Nanobody variants against BolA

The target was the DNA-binding transcriptional regulator BolA from Pseudomonadota.

Target sequence: MQSIQHQLEDRLETHFSPVFSEIVNESHMHNVPPGSESHFKVTLVSDKFDGLRLVKRHQEVYGLVADLMSGPIHALALHTMTAAEWDAKGAVPDSPDCRGGGR

Starting nanobody, numbered sequentially rather than by an antibody scheme: EVQLVESGGGLVQPGGSLTLSCAASGFTVSSYVMAWYRQAPGKKRELVAAIFTDGGTLYMDSVKGRFTISRDNAKNSVYLQMNSLRAEDTAVYYCARMPLVYYEPLSWGQGTLVTVSS

A model of the two together, with the target as the first chain:
Amino acid sequence: MQSIQHQLEDRLETHFSPVFSEIVNESHMHNVPPGSESHFKVTLVSDKFDGLRLVKRHQEVYGLVADLMSGPIHALALHTMTAAEWDAKGAVPDSPDCRGGGR
Amino acid sequence: EVQLVESGGGLVQPGGSLTLSCAASGFTVSSYVMAWYRQAPGKKRELVAAIFTDGGTLYMDSVKGRFTISRDNAKNSVYLQMNSLRAEDTAVYYCARMPLVYYEPLSWGQGTLVTVSS
């Protein structure tokens, strides 16, 4: 019934109570049918990330939406910050895989 | 060059067990999120389990408690221990490599067939 984007929004809001969230359907940037919900970029700012290294934040997010990754979602880009990191904008780099992550 | 070679598939009865192996070359398994996917006939390839760079794991609800993903960094290999197998677990199983942040599989193995039937 709900779109994939609405399902992402509902789960992330409920679990993380974010200060800021943005979920962008990026499917149109890929070779997929119009209206697809296969590629998303998630920006998520939450105090629930306090004290967590990036990989632990991503485990929590990925685990929360893992069933969607088994179906409609092919790719998910995650950008996670604490409120302090968000307020300091530009001091927290986007965190690619630091050990040769294949880009 | 990057290669992922899955092995360990076969025919097994319901309730049985199998261990799948994924031997990797051309990269270090501990530097990526490594995952097992499966594809049953007529279905899209679906995530089964993943192991993150720090060793943390996650599982789809359909396999949680029955399957265990693990990694042996010395052998540059990833494993999937499958217990209490059911008919719906019948599929070709694929090992996949994904970078942190961008959770899109970059490379796949050729797959190993698991058939669960009487």

All structures and binding changes described here were computed predictions, and none was measured experimentally.

Variant 1. The binder was mutated at Ser30 to Gly in CDR1 and Val101 to Gly in CDR3. Predicted affinity rose. Val101 had rested against target His58 while its backbone hydrogen-bonded to that of target Leu78, on a strand. Glycine gave up the packing but kept the bond, and neighbouring binder Leu100 gained contact with target Val55. Removing the branched side chain may have let the loop settle more comfortably. Position 30 had no persistent target contact in either form, although its contribution could not be separated. This variant became the working design.

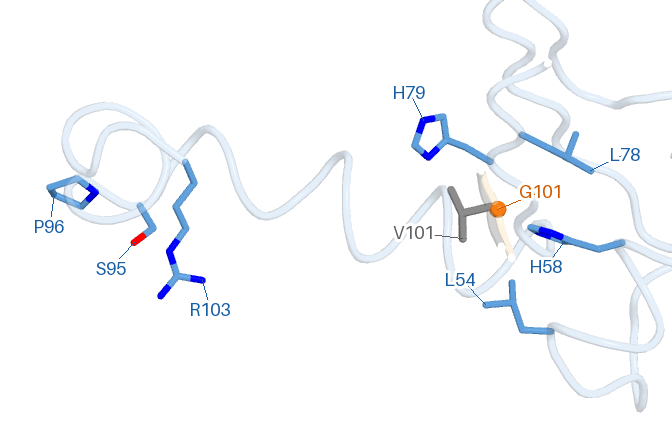
Binder Val101 to Gly, with the old side chain in gray, the new residue in orange and target residues, including Leu54, His58 and Leu78, in blue. Dashes in these pictures mark polar contacts in a single prediction; only those that persist from model to model count as bonds in the text.

Variant 2. Phe52 to Ser in CDR2 was paired with Tyr102 to Met in CDR3. The predicted effect was strongly negative, and the binder could not be placed reliably on the target. Phe52 had covered Val55, Gln59 and Tyr62 on a target helix, while Tyr102 had lain against target strand residues Ala75 and Ala77. A small polar serine would be a poor substitute for a broad nonpolar ring, and methionine lacks the flat face of tyrosine. Either loss could have been responsible, and neither mutation was kept.

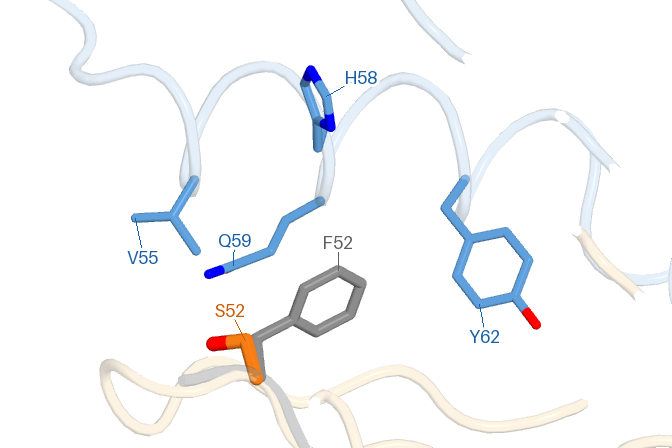
Binder Phe52 to Ser, overlaid on the working design's pose beside target Val55, His58, Gln59 and Tyr62.

Variant 3. With Asp54 to Glu in CDR2 and Pro105 to Gln in CDR3, predicted affinity fell sharply. No dependable binding arrangement emerged. Asp54 had formed a salt bridge with target Lys56, hydrogen-bonded to target Gln59 and touched target Val55. Glutamate preserved the charge, but its extra length may have spoiled that geometry. Pro105 had only grazed target His74, though its rigid ring could have helped shape the loop. The working design stayed as it was.

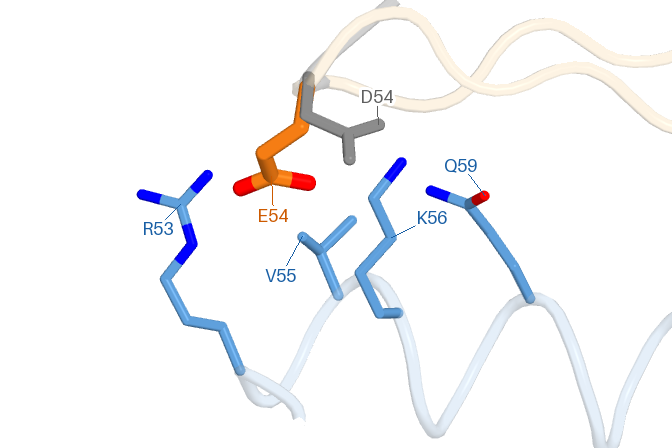
Binder Asp54 to Glu, overlaid on the working design's pose near target Arg53, Val55, Lys56 and Gln59.

Variant 4. The mutations were Met98 to Ile and Tyr103 to Asp, both in CDR3. They had a large negative predicted effect and were dropped. Tyr103 had hydrogen-bonded to target His58, packed against it and target Leu78, and made a backbone hydrogen bond with target Leu76. The variant adopted a different pose, in which Asp103 lay against target Arg53 and Lys56 and hydrogen-bonded to their backbones. Binder residue 98 moved from target Tyr62 to Val55. A short, charged side chain probably suited the tyrosine's largely nonpolar site poorly.

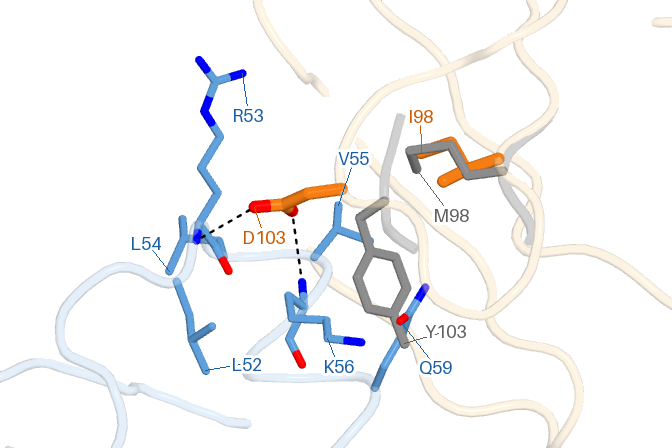
Binder Tyr103 to Asp and Met98 to Ile, with the old binder overlaid on the new pose near target Arg53, Val55 and Lys56.

Variant 5. Leu58 to His in CDR2 was combined with Tyr103 to Gly. Predicted affinity fell steeply, and the modelled placement was too uncertain to interpret. Binder Leu58 had sat against target Tyr62 and Gly63, a patch that may suit a polar histidine less well. Glycine at 103 removed the whole side chain that had reached target His58 and Leu78, and probably loosened the backbone too. Both mutations were discarded.

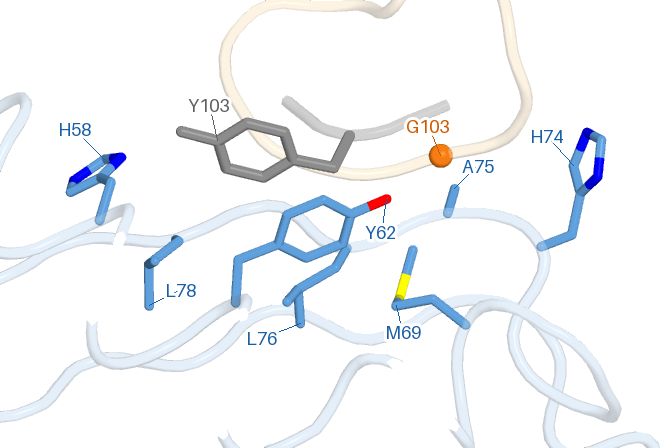
Binder Tyr103 to Gly, superimposed on the working design's pose with target His58, Tyr62, Leu76 and Leu78.

Variant 6. CDR3 received Gly101 to Glu and Glu104 to Ala. The predicted effect was negative. Glu101 retained the backbone bond to target Leu78 without adding any packing. Ala104 still touched target Ala75 but lost the hydrogen bond and packing that Glu104 had made with target His74, in a loop. The pair thus appeared to trade a useful polar contact for a charge with no partner, and it was not carried forward.

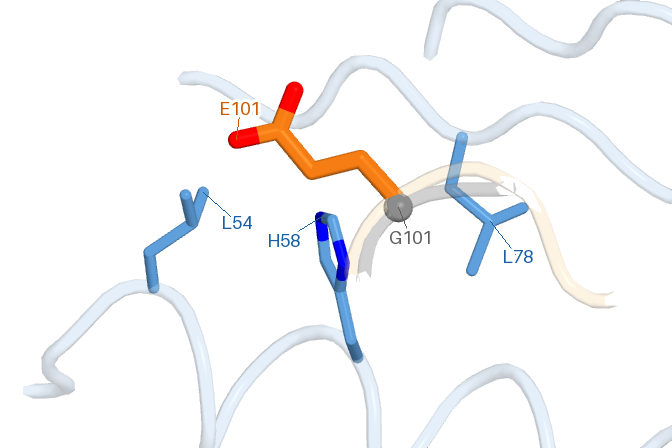
Binder Gly101 to Glu beside target Leu54, His58 and Leu78.

Variant 7. When Gly101 to Glu was combined with Leu100 to Ile, also in CDR3, predicted affinity fell. This time Glu101 lay against target Leu54 and His58 as well as keeping its backbone bond. Ile100, however, had no lasting target contact, whereas leucine had reached target Val55. Branching closer to the backbone may have put that surface out of reach, and the glutamate's new packing apparently did not compensate. The working design was unchanged.

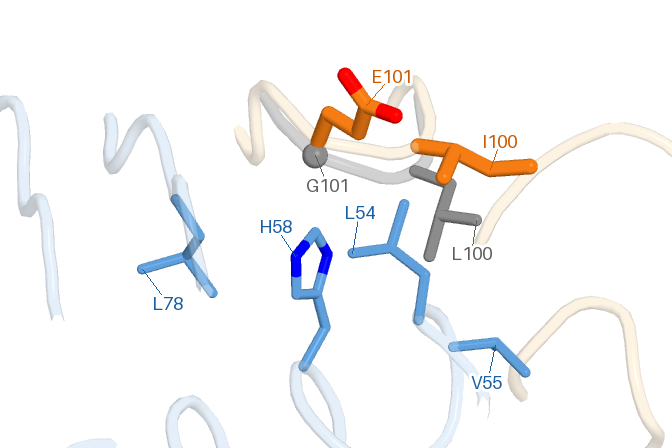
Binder Gly101 to Glu and Leu100 to Ile with target Leu54, Val55, His58 and Leu78.

Variant 8. Asp54 to Gly and Tyr103 to Thr were made together. The predicted effect was severely negative, with no trustworthy model of the complex. Glycine removed the carboxylate that had engaged target Lys56, and threonine was probably too short to span target His58 and Leu78 as tyrosine had. Because CDR2 and CDR3 were altered at once, the loss could not be assigned to either. The pair was set aside.

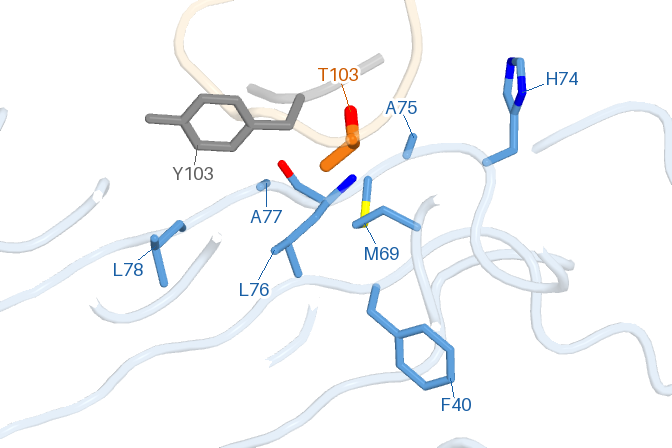
Binder Tyr103 to Thr, laid over the working design's pose near target Met69, His74, Leu76 and Leu78.

Variant 9. Leu58 to Ile was paired with Leu100 to Phe. The predicted effect was positive. Binder Ile58 kept the contacts with target Tyr62 and Gly63 and added target Gln59. Where Leu100 had met only target Val55, Phe100 also reached target Leu54 and His58, and binder Phe52 gained contact with that same histidine. Both mutations preserved hydrophobic character while changing shape, which suggested a fuller fit along the target helix, though their shares of the gain were unknown. Both joined Gly30 and Gly101 in the working design.

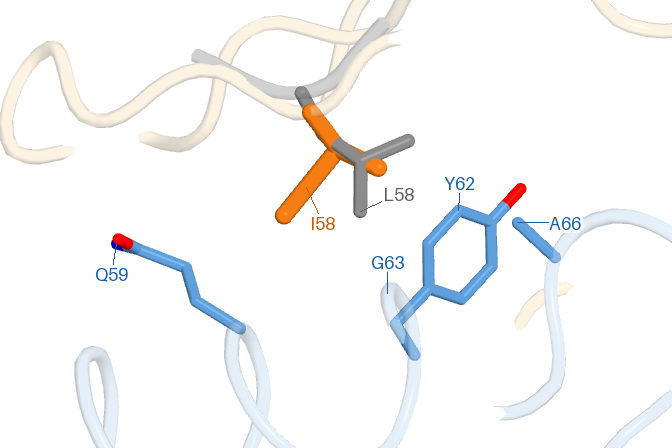
Binder Leu58 to Ile beside target Gln59, Tyr62, Gly63 and Ala66.

Variant 10. Gly101 to Ser and Tyr103 to Leu produced a large fall in predicted affinity. Ser101 only brushed the target and lost the backbone bond to target Leu78. Leu103 kept the backbone bond to target Leu76, packed against target Tyr62 and Met69, and made a backbone hydrogen bond to that tyrosine, but it no longer engaged target His58 or Leu78. Elsewhere, binder Phe52 lost target His58, and framework Met60 lost target Ala66 and Asp67. The disturbance seemed to spread across the interface, and the mutations were not retained.

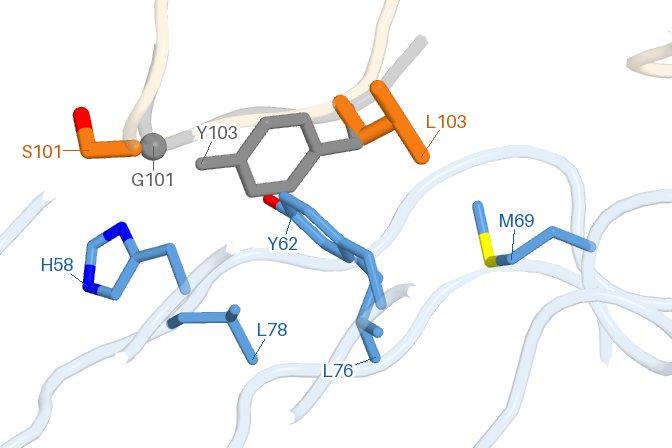
Binder Tyr103 to Leu and Gly101 to Ser with target His58, Tyr62, Met69, Leu76 and Leu78.

Variant 11. This variant carried Met98 to Leu and Gly101 to Tyr. Its predicted effect was strongly negative. Residue 98 made only glancing contact with target Tyr62 before and after. Tyr101 kept its backbone bond, packed against target His58 and His79, and hydrogen-bonded to the latter, but binder Met60 lost target Ala66 and Asp67. Accommodating the ring may have shifted the binder, so that local gains came at a cost elsewhere. The working design stood.

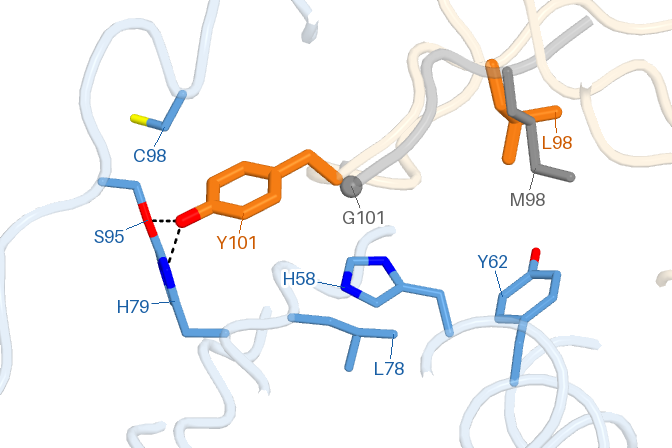
Binder Gly101 to Tyr and Met98 to Leu near target His58, Tyr62, Leu78 and His79.

Variant 12. Phe52 to His was tried with Gly101 to Pro. Predicted affinity fell far below that of the working design, and no reliable pose was found. Phe52 had contacted target Val55, His58, Gln59 and Tyr62, a surface that a smaller, more polar ring might cover poorly. Proline restricts the backbone and has no amide hydrogen, so it could have disrupted the pairing of residue 101 with target Leu78. Neither mutation was adopted.

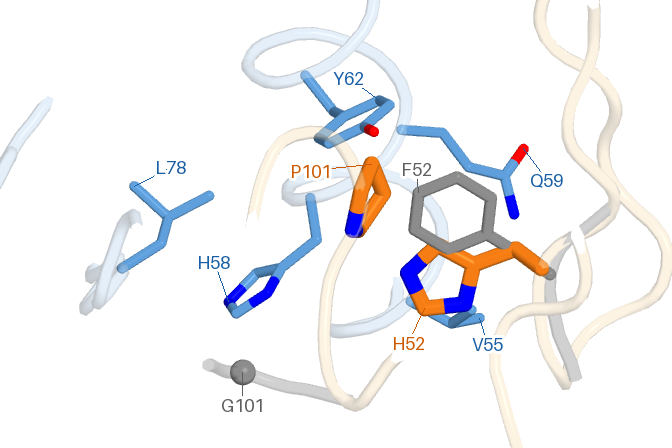
Binder Phe52 to His and Gly101 to Pro, overlaid on the working design's pose with target Val55, His58, Gln59, Tyr62 and Leu78.

Variant 13. For Gly101 to Arg with Tyr103 to Asp, the predicted effect was heavily negative. The binder's position was left uncertain. The original residues had paired with the target backbone at Leu78 and Leu76, and Tyr103 had also nestled against target His58, Tyr62 and Leu78. Charged side chains are costly to remove from water, which may have disfavoured them against this partly nonpolar surface. The variant was rejected.

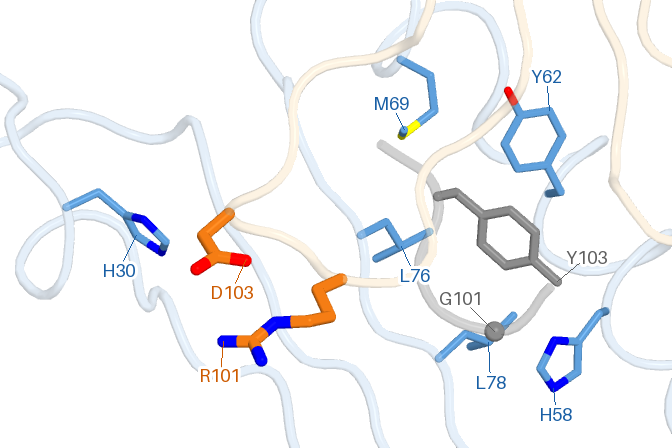
Binder Tyr103 to Asp and Gly101 to Arg, superimposed on the working design's pose near target His58, Tyr62, Leu76 and Leu78.

Variant 14. Gly101 to Met was combined with Pro105 to Ala. Predicted affinity fell substantially. Met101 kept the backbone bond to target Leu78 and added packing against target His58. Ala105 lost the proline's faint contact with target His74, and binder Glu104, though not mutated, lost both its hydrogen bond and its packing there. Added bulk at 101 or reduced rigidity at 105 could have displaced this end of the loop. The working design was kept.

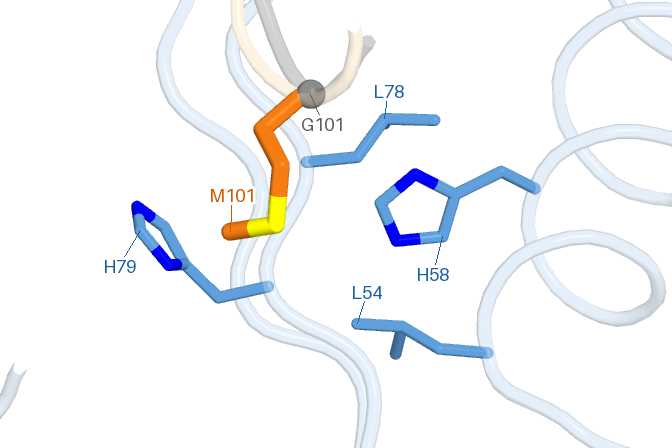
Binder Gly101 to Met beside target Leu54, His58, Leu78 and His79.

Variant 15. The mutations Ile58 to Val and Tyr103 to Val had a large negative predicted effect, and the complex could not be modelled with confidence. Both new side chains were hydrophobic but smaller. Valine at 58 may have covered less of target Gln59, Tyr62 and Gly63, while at 103 it offered neither a ring nor a hydroxyl to target His58. Hydrophobicity alone appeared insufficient for this pair, which was dropped.

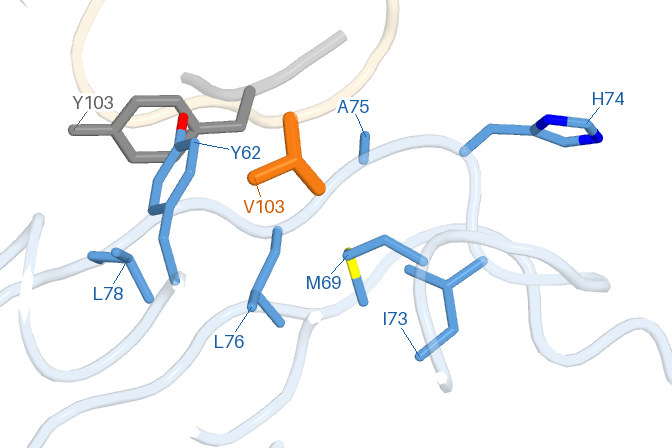
Binder Tyr103 to Val with target Tyr62, Met69, Leu76 and Leu78.

Variant 16. Ile58 to Asn accompanied Tyr103 to Ala. Predicted affinity fell sharply, again without a credible placement of the binder. Asparagine put a polar amide where isoleucine had lain along the target helix, and alanine removed the ring that had met target His58, Tyr62 and Leu78. Lost packing at either site was a plausible cause. Neither mutation entered the working design.

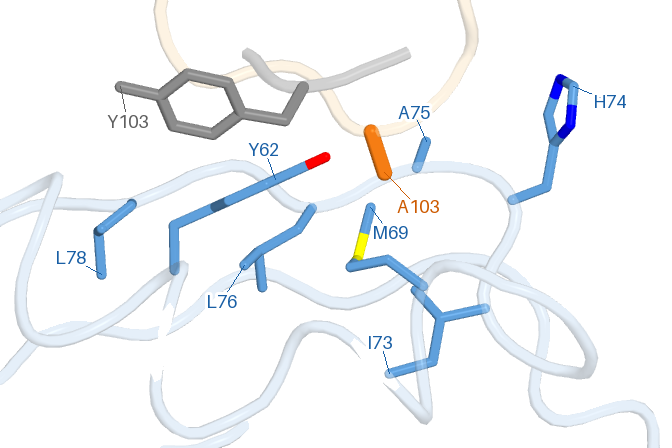
Binder Tyr103 to Ala, laid over the working design's pose near target Tyr62, Met69, Leu76 and Leu78.

The best design overall was variant 9, which carried Ser30 to Gly, Leu58 to Ile, Leu100 to Phe and Val101 to Gly. Its predicted affinity was higher than that of the starting nanobody, and its interface was modelled with moderate confidence.

Final sequence: EVQLVESGGGLVQPGGSLTLSCAASGFTVGSYVMAWYRQAPGKKRELVAAIFTDGGTIYMDSVKGRFTISRDNAKNSVYLQMNSLRAEDTAVYYCARMPFGYYEPLSWGQGTLVTVSS

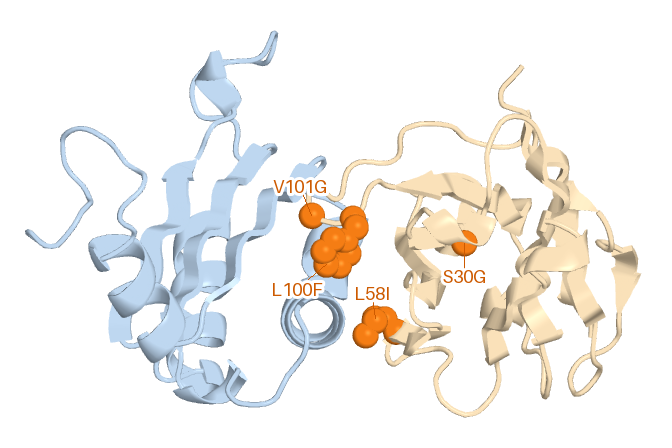
The whole final complex, with the target in pale blue, the binder in pale orange and the side chains that differ from the start as orange spheres.

The predictions favoured a binder that covered the target's helical surface and paired with its strand. Against target Leu54 through Gly63, the preferred combination was aromatic Phe52 and Phe100, branched hydrophobic Ile58, and a short acidic Asp54 to meet target Lys56 and Gln59. The framework extended this surface, with binder Leu47 contacting target Tyr62 and Ser70, and binder Met60 against target Ala66 and Asp67.

Along the strand, the predictions favoured backbone hydrogen bonds from binder Gly101 and Tyr103 to target Leu78 and Leu76. Binder Tyr103 also linked strand and helix through its ring and its hydrogen bond to target His58. Beside it, binder Tyr102 covered target Ala77, and binder Glu104 supplied a polar partner for target His74.

The predictions argued most consistently against replacing Tyr103 or giving position 101 a side chain, even one that made new contacts. They also disfavoured variants with smaller or more polar residues at binder positions 52 and 58, or with Asp54, Met98, Glu104 or Pro105 replaced. Because the mutations always came in pairs, these preferences at individual positions remained inferences.